# A nanobody against the helical face of an OsmC family protein

The surface this nanobody covers is built from helices of an OsmC family protein from an Acidimicrobiia bacterium. One stretch mixes small and polar residues with a phenylalanine, while another runs from a cluster of arginines to a patch of valine and alanine.

Target sequence: MMRIQVDQVDGRRFKVAARGVELIVDDTMEAGGPGDGFRPSELLMGALATCMAGTMLTFARNQDIPVHGISIFVEDETAEHPERIGTMVVDMKVAADATDRQVRSLERVAAACKIHNTLERSPDIQLAFTVKS

Starting nanobody: QVKLQESGGGLVQPGGSLRLSCASSVPVSSFLVIGWYRQAPGKQRELVAGIFQGGATDYADSVKGRFTISRDDAKNTVFLQMNSLTTEDTAVYYCNAMLMRGFVLTRYWGQGTQVTVSS

Computed backbone of the complex, before any changes:
């Protein structure tokens, strides 16, 4: 079981923490604020990209395929009714010593990561909500 | 514990056909990739065919067009249809599956089934 904690720092800035690791989520750009953290959708895209990379790297190591570097760019497009991310376009660039068959395998494995599977099969989201004075 | 059990090997004449089965003790849709390797006497084990979690397939060049891999999720079984067999296809055929959990990849092997192509 993985666990994270999110606490408001101030205004629309939030600290996300797990296992002593922290990052800032900040959605103040529309309000003219400093914008010095990630936006929520950027974290979702980052989670997908890093999951794809990690899955591919584990497979590559198991197959003795040397990988020298990975760069991933993700762009989104909005869908409506309701407003949501409708499309994510992932451009994954891999420097590796791989045969043509191995290149195809790396691509197929990257597309089978846990976050990709989660997005294809929406999790059950359970909310407990409390207001305190 | 994952167990893989091959069946369907045997003796066949050149030009004949065989269908191998690999039964899995867990859902075959759970594997990152599952497929077949073969080893002829005095040779290294080589990939024959694989089917990925998303359904895409891959084949060794020597078997393309003659062999077909397929997956039956309801039966937890992977099949290799082997057509137009030649003596060069004689080998022990092994089922192999790769399971990925939390960035740890584990490989499972069956015991092998003998395929012999001779007159």
């Amino acid at each position: 079981m993985m666990r994270i904690q999110v606490d408001q720092v101030d205004g629309r800035r939030f600290k996300v923490a797990a296992r002593g690791v922290e990052l800032i989520v900040d959605d103040t750009m529309e309000a003219g604020g400093p914008g010095d953290g990630f936006r929520p959708s950027e974290l979702l895209m980052g989670a997908l990209a890093t999951c794809m990379a990690g899955t591919m790297l584990t497979f590559a190591r198991n197959q003795d395929i040397p990988v020298h570097g990975i760069s991933i760019f993700v762009e989104d497009e909005t869908a409506e009714h309701p407003e949501r991310i409708g499309t994510m376009v992932v451009d994954m660039k891999v420097a590796a010593d791989a045969t043509d068959r191995q290149v195809r395998s790396l691509e197929r494995v990257a597309a089978a990561c846990k976050i990709h599977n989660t997005l294809e099969r929406s999790p059950d989201i359970q909310l407990a909500f409390t207001v305190k004075s | 514990q994952v167990k893989l059990q091959e069946s369907g090997g045997g003796l066949v004449q050149p030009g004949g056909s065989l269908r191998l089965s690999c039964a899995s003790s867990v859902p075959v849709s759970s594997f990152l990739v599952i497929g077949w390797y073969r080893q002829a006497p005095g040779k290294q084990r080589e990939l024959v065919a694989g089917i990925f979690q998303g359904g895409a397939t891959d084949y060794a060049d020597s078997v393309k067009g003659r062999f077909t891999i397929s997956r039956d999720d309801a039966k937890n079984t992977v099949f290799l249809q082997m057509n137009s067999l030649t003596t060069e296809d004689t080998a022990v055929y092994y089922c192999n599956a790769m399971l990925m959990r939390g960035f740890v990849l584990t490989r499972y092997w069956g015991q092998g089934t003998q395929v012999t192509v001779s007159s």

Residues are numbered sequentially along each chain, without an antibody numbering scheme, and every change is to the binder. All structures and binding outcomes here come from computation, and none is measured.

## 1. T57→K + D58→P

Q: In CDR2, T57 makes a backbone hydrogen bond to target R108, and D58 forms salt bridges with target R101 and R104. Does T57→K + D58→P retain less predicted affinity than the starting design?

A: Yes, far less, and no reliable binding position emerges. Lost acidity, added positive charge near arginines and proline's backbone constraint are all plausible causes.

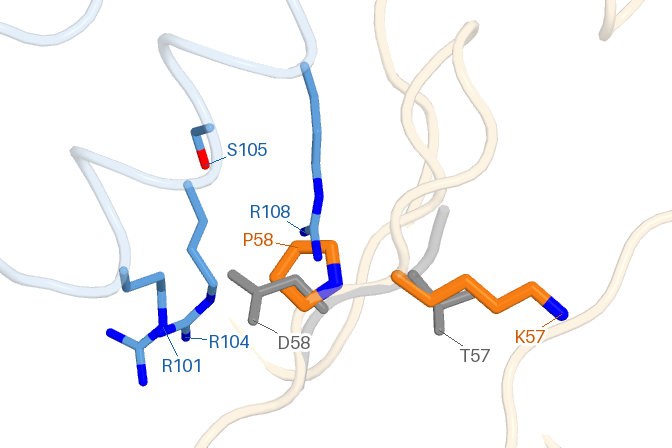
T57→K + D58→P laid onto the earlier pose by target R101, R104 and R108, with old side chains gray, new ones orange and target residues blue. The close-ups each come from a single predicted structure, whose polar contacts are dashed; only those that persist from model to model count as bonds in the text.

## 2. F52→D

Q: F52 in CDR2 rests against target S105, R108 and V109. Is F52→D a predicted upgrade?

A: No, it is a large downgrade, leaving the binder's placement uncertain. Despite the nearby arginine, a short, charged side chain probably cannot replace a ring's broad nonpolar contact.

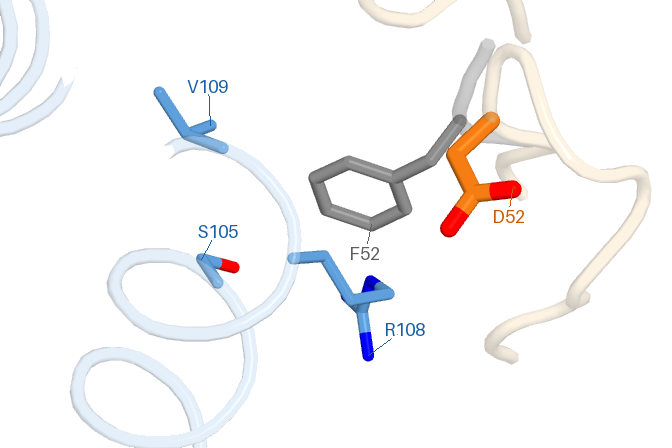
F52→D beside target S105, R108 and V109.

## 3. D58→S

Q: D58 pairs with target R101 and R104. In what direction, if any, would D58→S move predicted binding?

A: Sharply downward, with no dependable model of the complex. Serine is polar but neutral, which suggests that the negative charge matters.

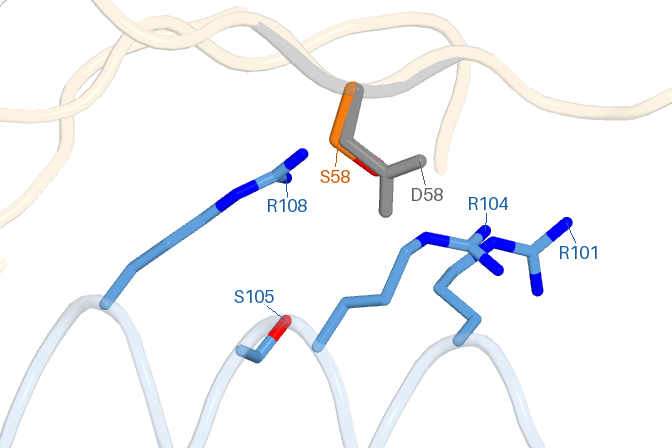
D58→S laid onto the earlier pose by target R101, R104 and R108.

## 4. F103→W + R107→Q

Q: In CDR3, F103 lies against target G54 and T55 and makes a backbone hydrogen bond to target T58, while R107 leans on target N62. Does F103→W + R107→Q show enhanced predicted affinity?

A: Yes, and it becomes the best design so far. W103 keeps the G54 contact and the backbone bond, and Q107 hydrogen-bonds to N62. A broader ring over glycine or the pairing of amides could each help, so neither change gets sole credit.

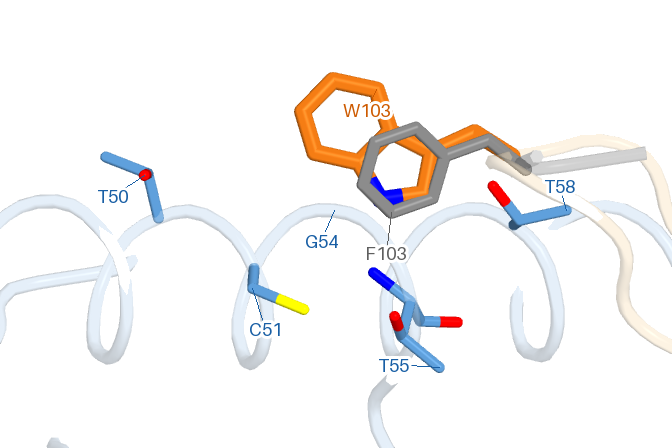
F103→W near target G54, T55 and T58.

## 5. V104→K + L105→V

Q: In CDR3, V104 only grazes target T58, while L105 nestles against target F59 and N62. Does V104→K + L105→V retain less predicted affinity than the best design so far?

A: Yes, it retains less. K104 stays marginal, and V105 keeps N62 but loses F59. The shorter reach at 105 is a likely cause, though lysine may contribute.

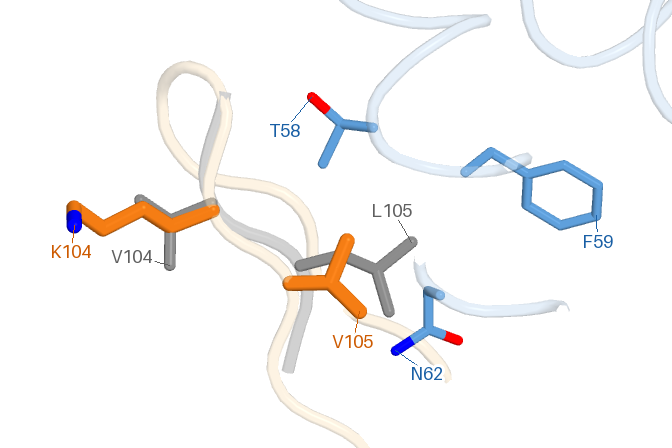
V104→K + L105→V near target T58, F59 and N62.

## 6. V104→S

Q: V104 has just that glancing contact with target T58. Is V104→S a predicted upgrade?

A: No, it is a sideways move, and valine stays. Serine is equally peripheral, so this side chain seems to contribute little.

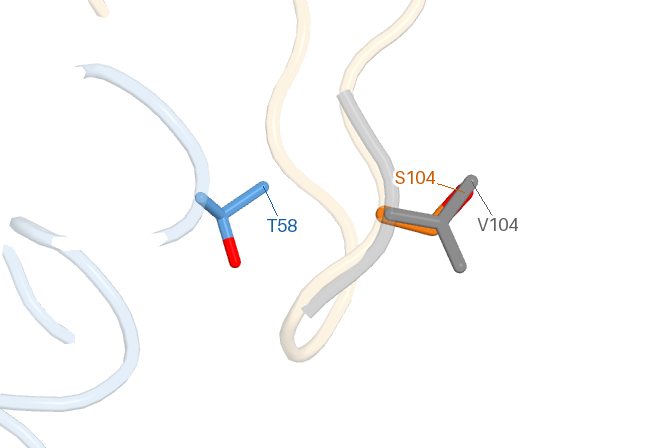
V104→S beside target T58.

## 7. W103→K

Q: W103 covers target G54 and bonds through its backbone to target T58. Which way, if any, would W103→K move predicted binding?

A: Downward. Lysine merely brushes T58, losing the G54 contact and the hydrogen bond. Glycine leaves a flat spot on a helix, which a flexible, charged chain probably covers poorly.

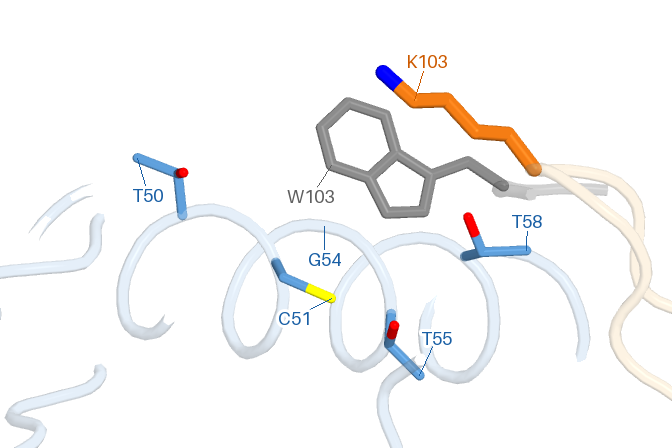
W103→K near target G54, T55 and T58.

## 8. Q53→L + W103→F

Q: Q53 in CDR2 contacts target A112 and hydrogen-bonds to target N117, while W103 sits over target G54. Does Q53→L + W103→F show enhanced predicted affinity?

A: No, diminished. L53 keeps A112 but cannot bond to N117, and F103 regains its original contacts. Either the lost bond or the smaller ring could be responsible.

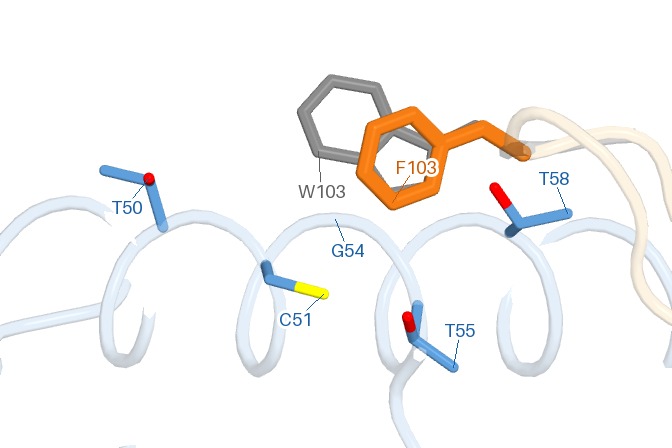
W103→F near target G54, T55 and T58.

## 9. D58→G

Q: D58 offers its carboxylate to target R101 and R104. Does D58→G retain less predicted affinity than the best design so far?

A: Yes, it retains less. The salt bridges vanish, leaving a faint contact with target R108. This again points to charge, though the contacts do not explain why glycine costs less than serine did.

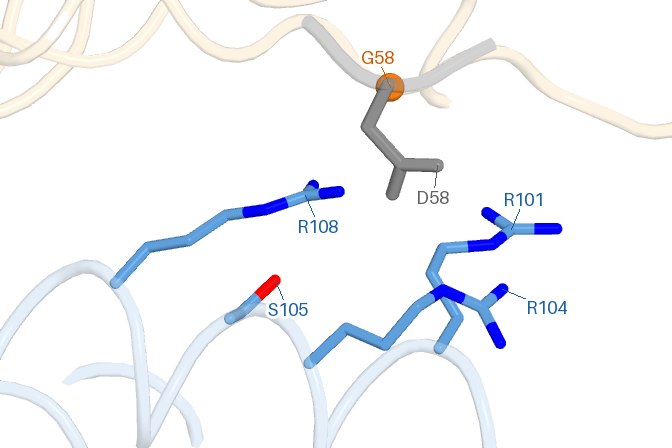
D58→G near target R101, R104 and R108.

## 10. D58→L + M100→Q

Q: D58 engages target R101 and R104, and M100 in CDR3 lies along target T55 and T58. Is D58→L + M100→Q a predicted upgrade?

A: No, it is a steep downgrade, without a trustworthy bound arrangement. Losing the acid could be enough, so the effect of glutamine remains unknown.

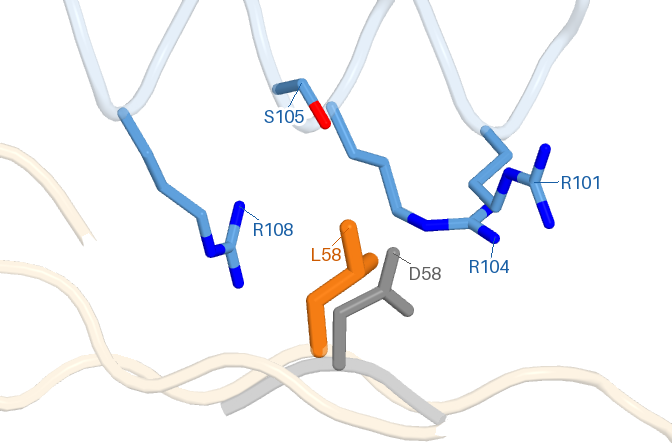
D58→L near target R101, R104 and R108.

## 11. W103→T

Q: W103 meets target G54 and T58. In what direction, if any, would W103→T move predicted binding?

A: Downward. Threonine only skims target T58 and R61, and the backbone bond is gone. It is probably too small to cover G54 and hold the loop in place.

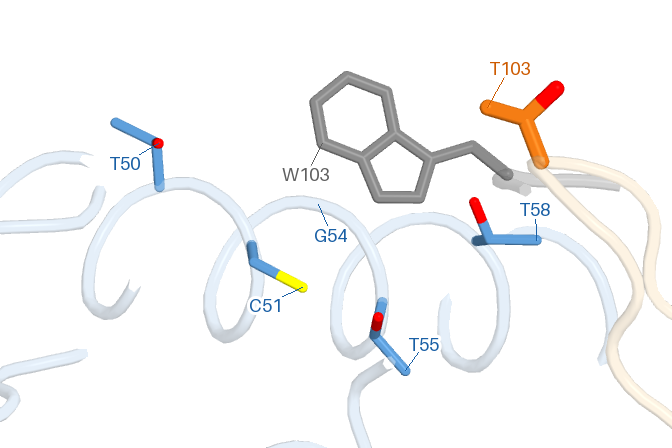
W103→T near target G54, T55 and T58.

## 12. M98→H

Q: M98 in CDR3 presses against target F59. Does M98→H show enhanced predicted affinity?

A: No, diminished. Histidine gains a hydrogen bond to target Q63 but gives up F59. The new polar bond apparently fails to repay the lost hydrophobic contact.

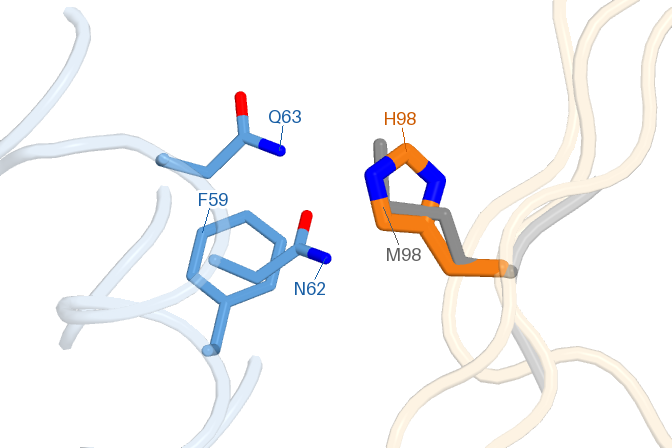
M98→H near target F59, N62 and Q63.

## 13. D58→F + L105→N

Q: D58 pairs with target R101 and R104, and L105 contacts target F59 and N62. Does D58→F + L105→N retain less predicted affinity than the best design so far?

A: Yes, far less, and the binder cannot be placed with confidence. Removing the acid and putting a polar group beside F59 may both hurt.

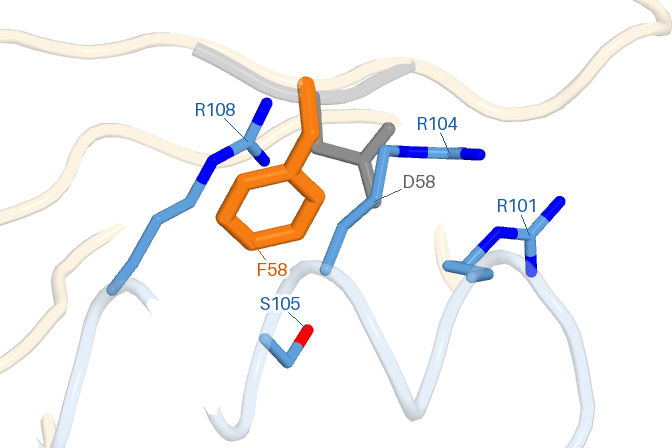
D58→F laid onto the earlier pose by target R101, R104 and R108.

## 14. L32→I

Q: L32 in CDR1 touches target V109. Is L32→I a predicted upgrade?

A: Yes, and it becomes the best design so far. Isoleucine keeps V109 and adds target A112, while binder M100 now reaches target F59. The two side chains are isomers, so the gain likely comes from a shape better suited to this nonpolar patch.

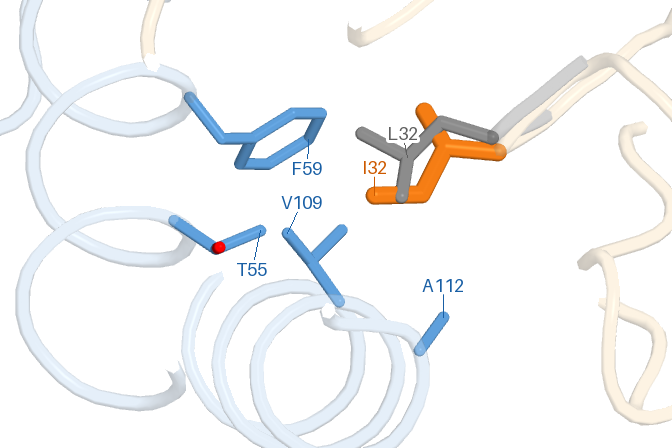
L32→I among target T55, F59, V109 and A112.

## 15. V33→L

Q: V33 in CDR1 scarcely reaches target F59. Which way, if any, would V33→L move predicted binding?

A: Upward, making this the best design so far. Leucine settles against F59, plausibly thanks to its extra length. Elsewhere, binder framework residue L47 gains a backbone hydrogen bond to target R101, while binder D58 loses its salt bridge with target R104 but still pairs with R101.

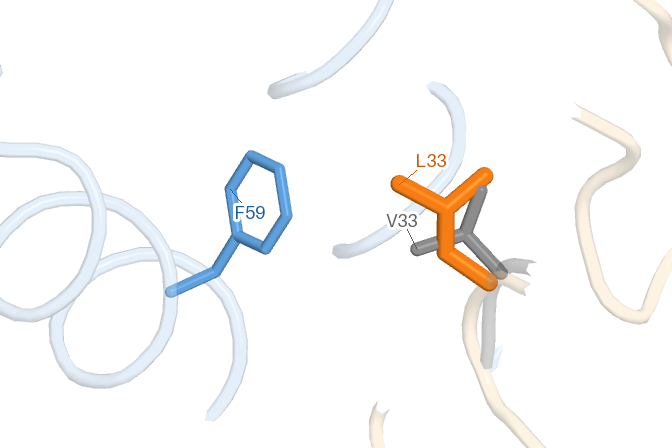
V33→L beside target F59.

## 16. Q53→M

Q: Q53 contacts target A112 and hydrogen-bonds to target N117. Does Q53→M show enhanced predicted affinity?

A: No, comparable, so glutamine stays. Methionine keeps A112 without the N117 bond. That bond may be dispensable, or nonpolar contact may compensate for it.

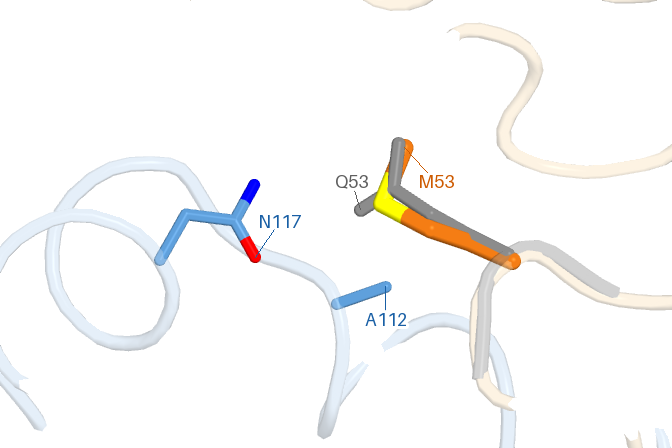
Q53→M near target A112 and N117.

## 17. L105→V

Q: L105 rests on target F59 and N62. Does L105→V alone retain less predicted affinity than the best design so far?

A: Yes, far less. Valine contacts target T58 and N62 but misses F59, and binder W103 loses its backbone bond to T58. Leucine's reach seems to support the neighboring loop as well.

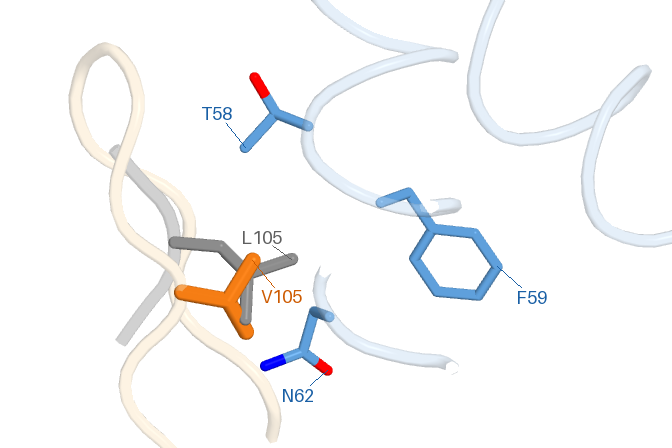
L105→V near target T58, F59 and N62.

## 18. W103→L + L105→S

Q: W103 now covers target G54 and T55 and bonds to target T58, while L105 meets target F59 and N62. Is W103→L + L105→S a predicted upgrade?

A: No, it is a large downgrade. L103 keeps G54 and the backbone bond, but S105 loses F59 and only skirts T58 and N62. Binder M100 also loses T55, while binder M98 picks up N62. Thinner nonpolar coverage is the likely cost, though the two changes cannot be separated.

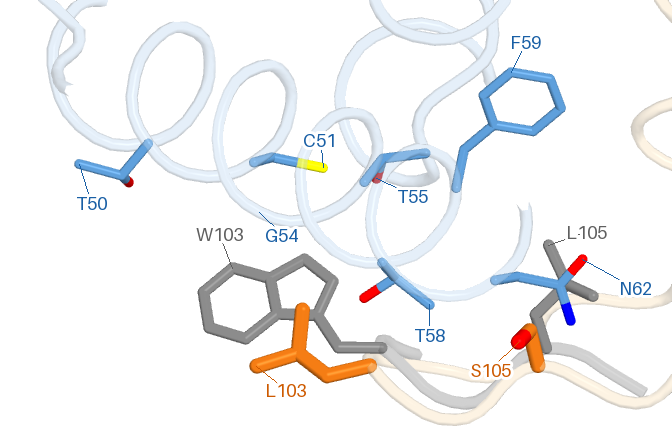
W103→L + L105→S along target G54, T55, T58, F59 and N62.

## What this target wants from a binder

The best design overall is variant 15, carrying L32→I + V33→L + F103→W + R107→Q. It is predicted to bind far better than the start, with a confidently modelled interface.

Final nanobody: QVKLQESGGGLVQPGGSLRLSCASSVPVSSFILIGWYRQAPGKQRELVAGIFQGGATDYADSVKGRFTISRDDAKNTVFLQMNSLTTEDTAVYYCNAMLMRGWVLTQYWGQGTQVTVSS

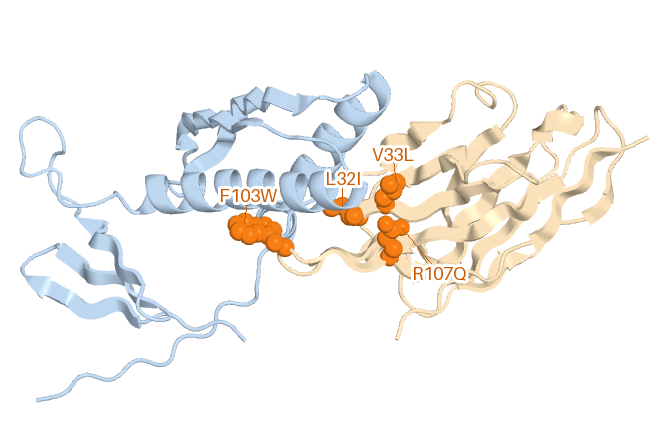
The final complex, with the target pale blue, the binder pale orange and side chains that differ from the start as orange spheres.

The predictions favor hydrophobic side chains long enough to reach target F59, supplied by binder L33, M98 and L105. They favor binder F52 and I32 against the patch around target V109, and an acid at binder position 58 facing target R101. At binder position 103 they favor a large aromatic over target G54, with its backbone bonded to target T58. Tryptophan there and glutamine at binder position 107, bonded to target N62, arrive together, so their separate contributions remain uncertain.

There is more latitude at binder position 53, which accepts methionine, and 104, which accepts serine. The computed outcomes argue against removing the acid at binder position 58, putting aspartate at 52, shortening 105, placing lysine or threonine at 103, or trading contact with target F59 for a polar bond.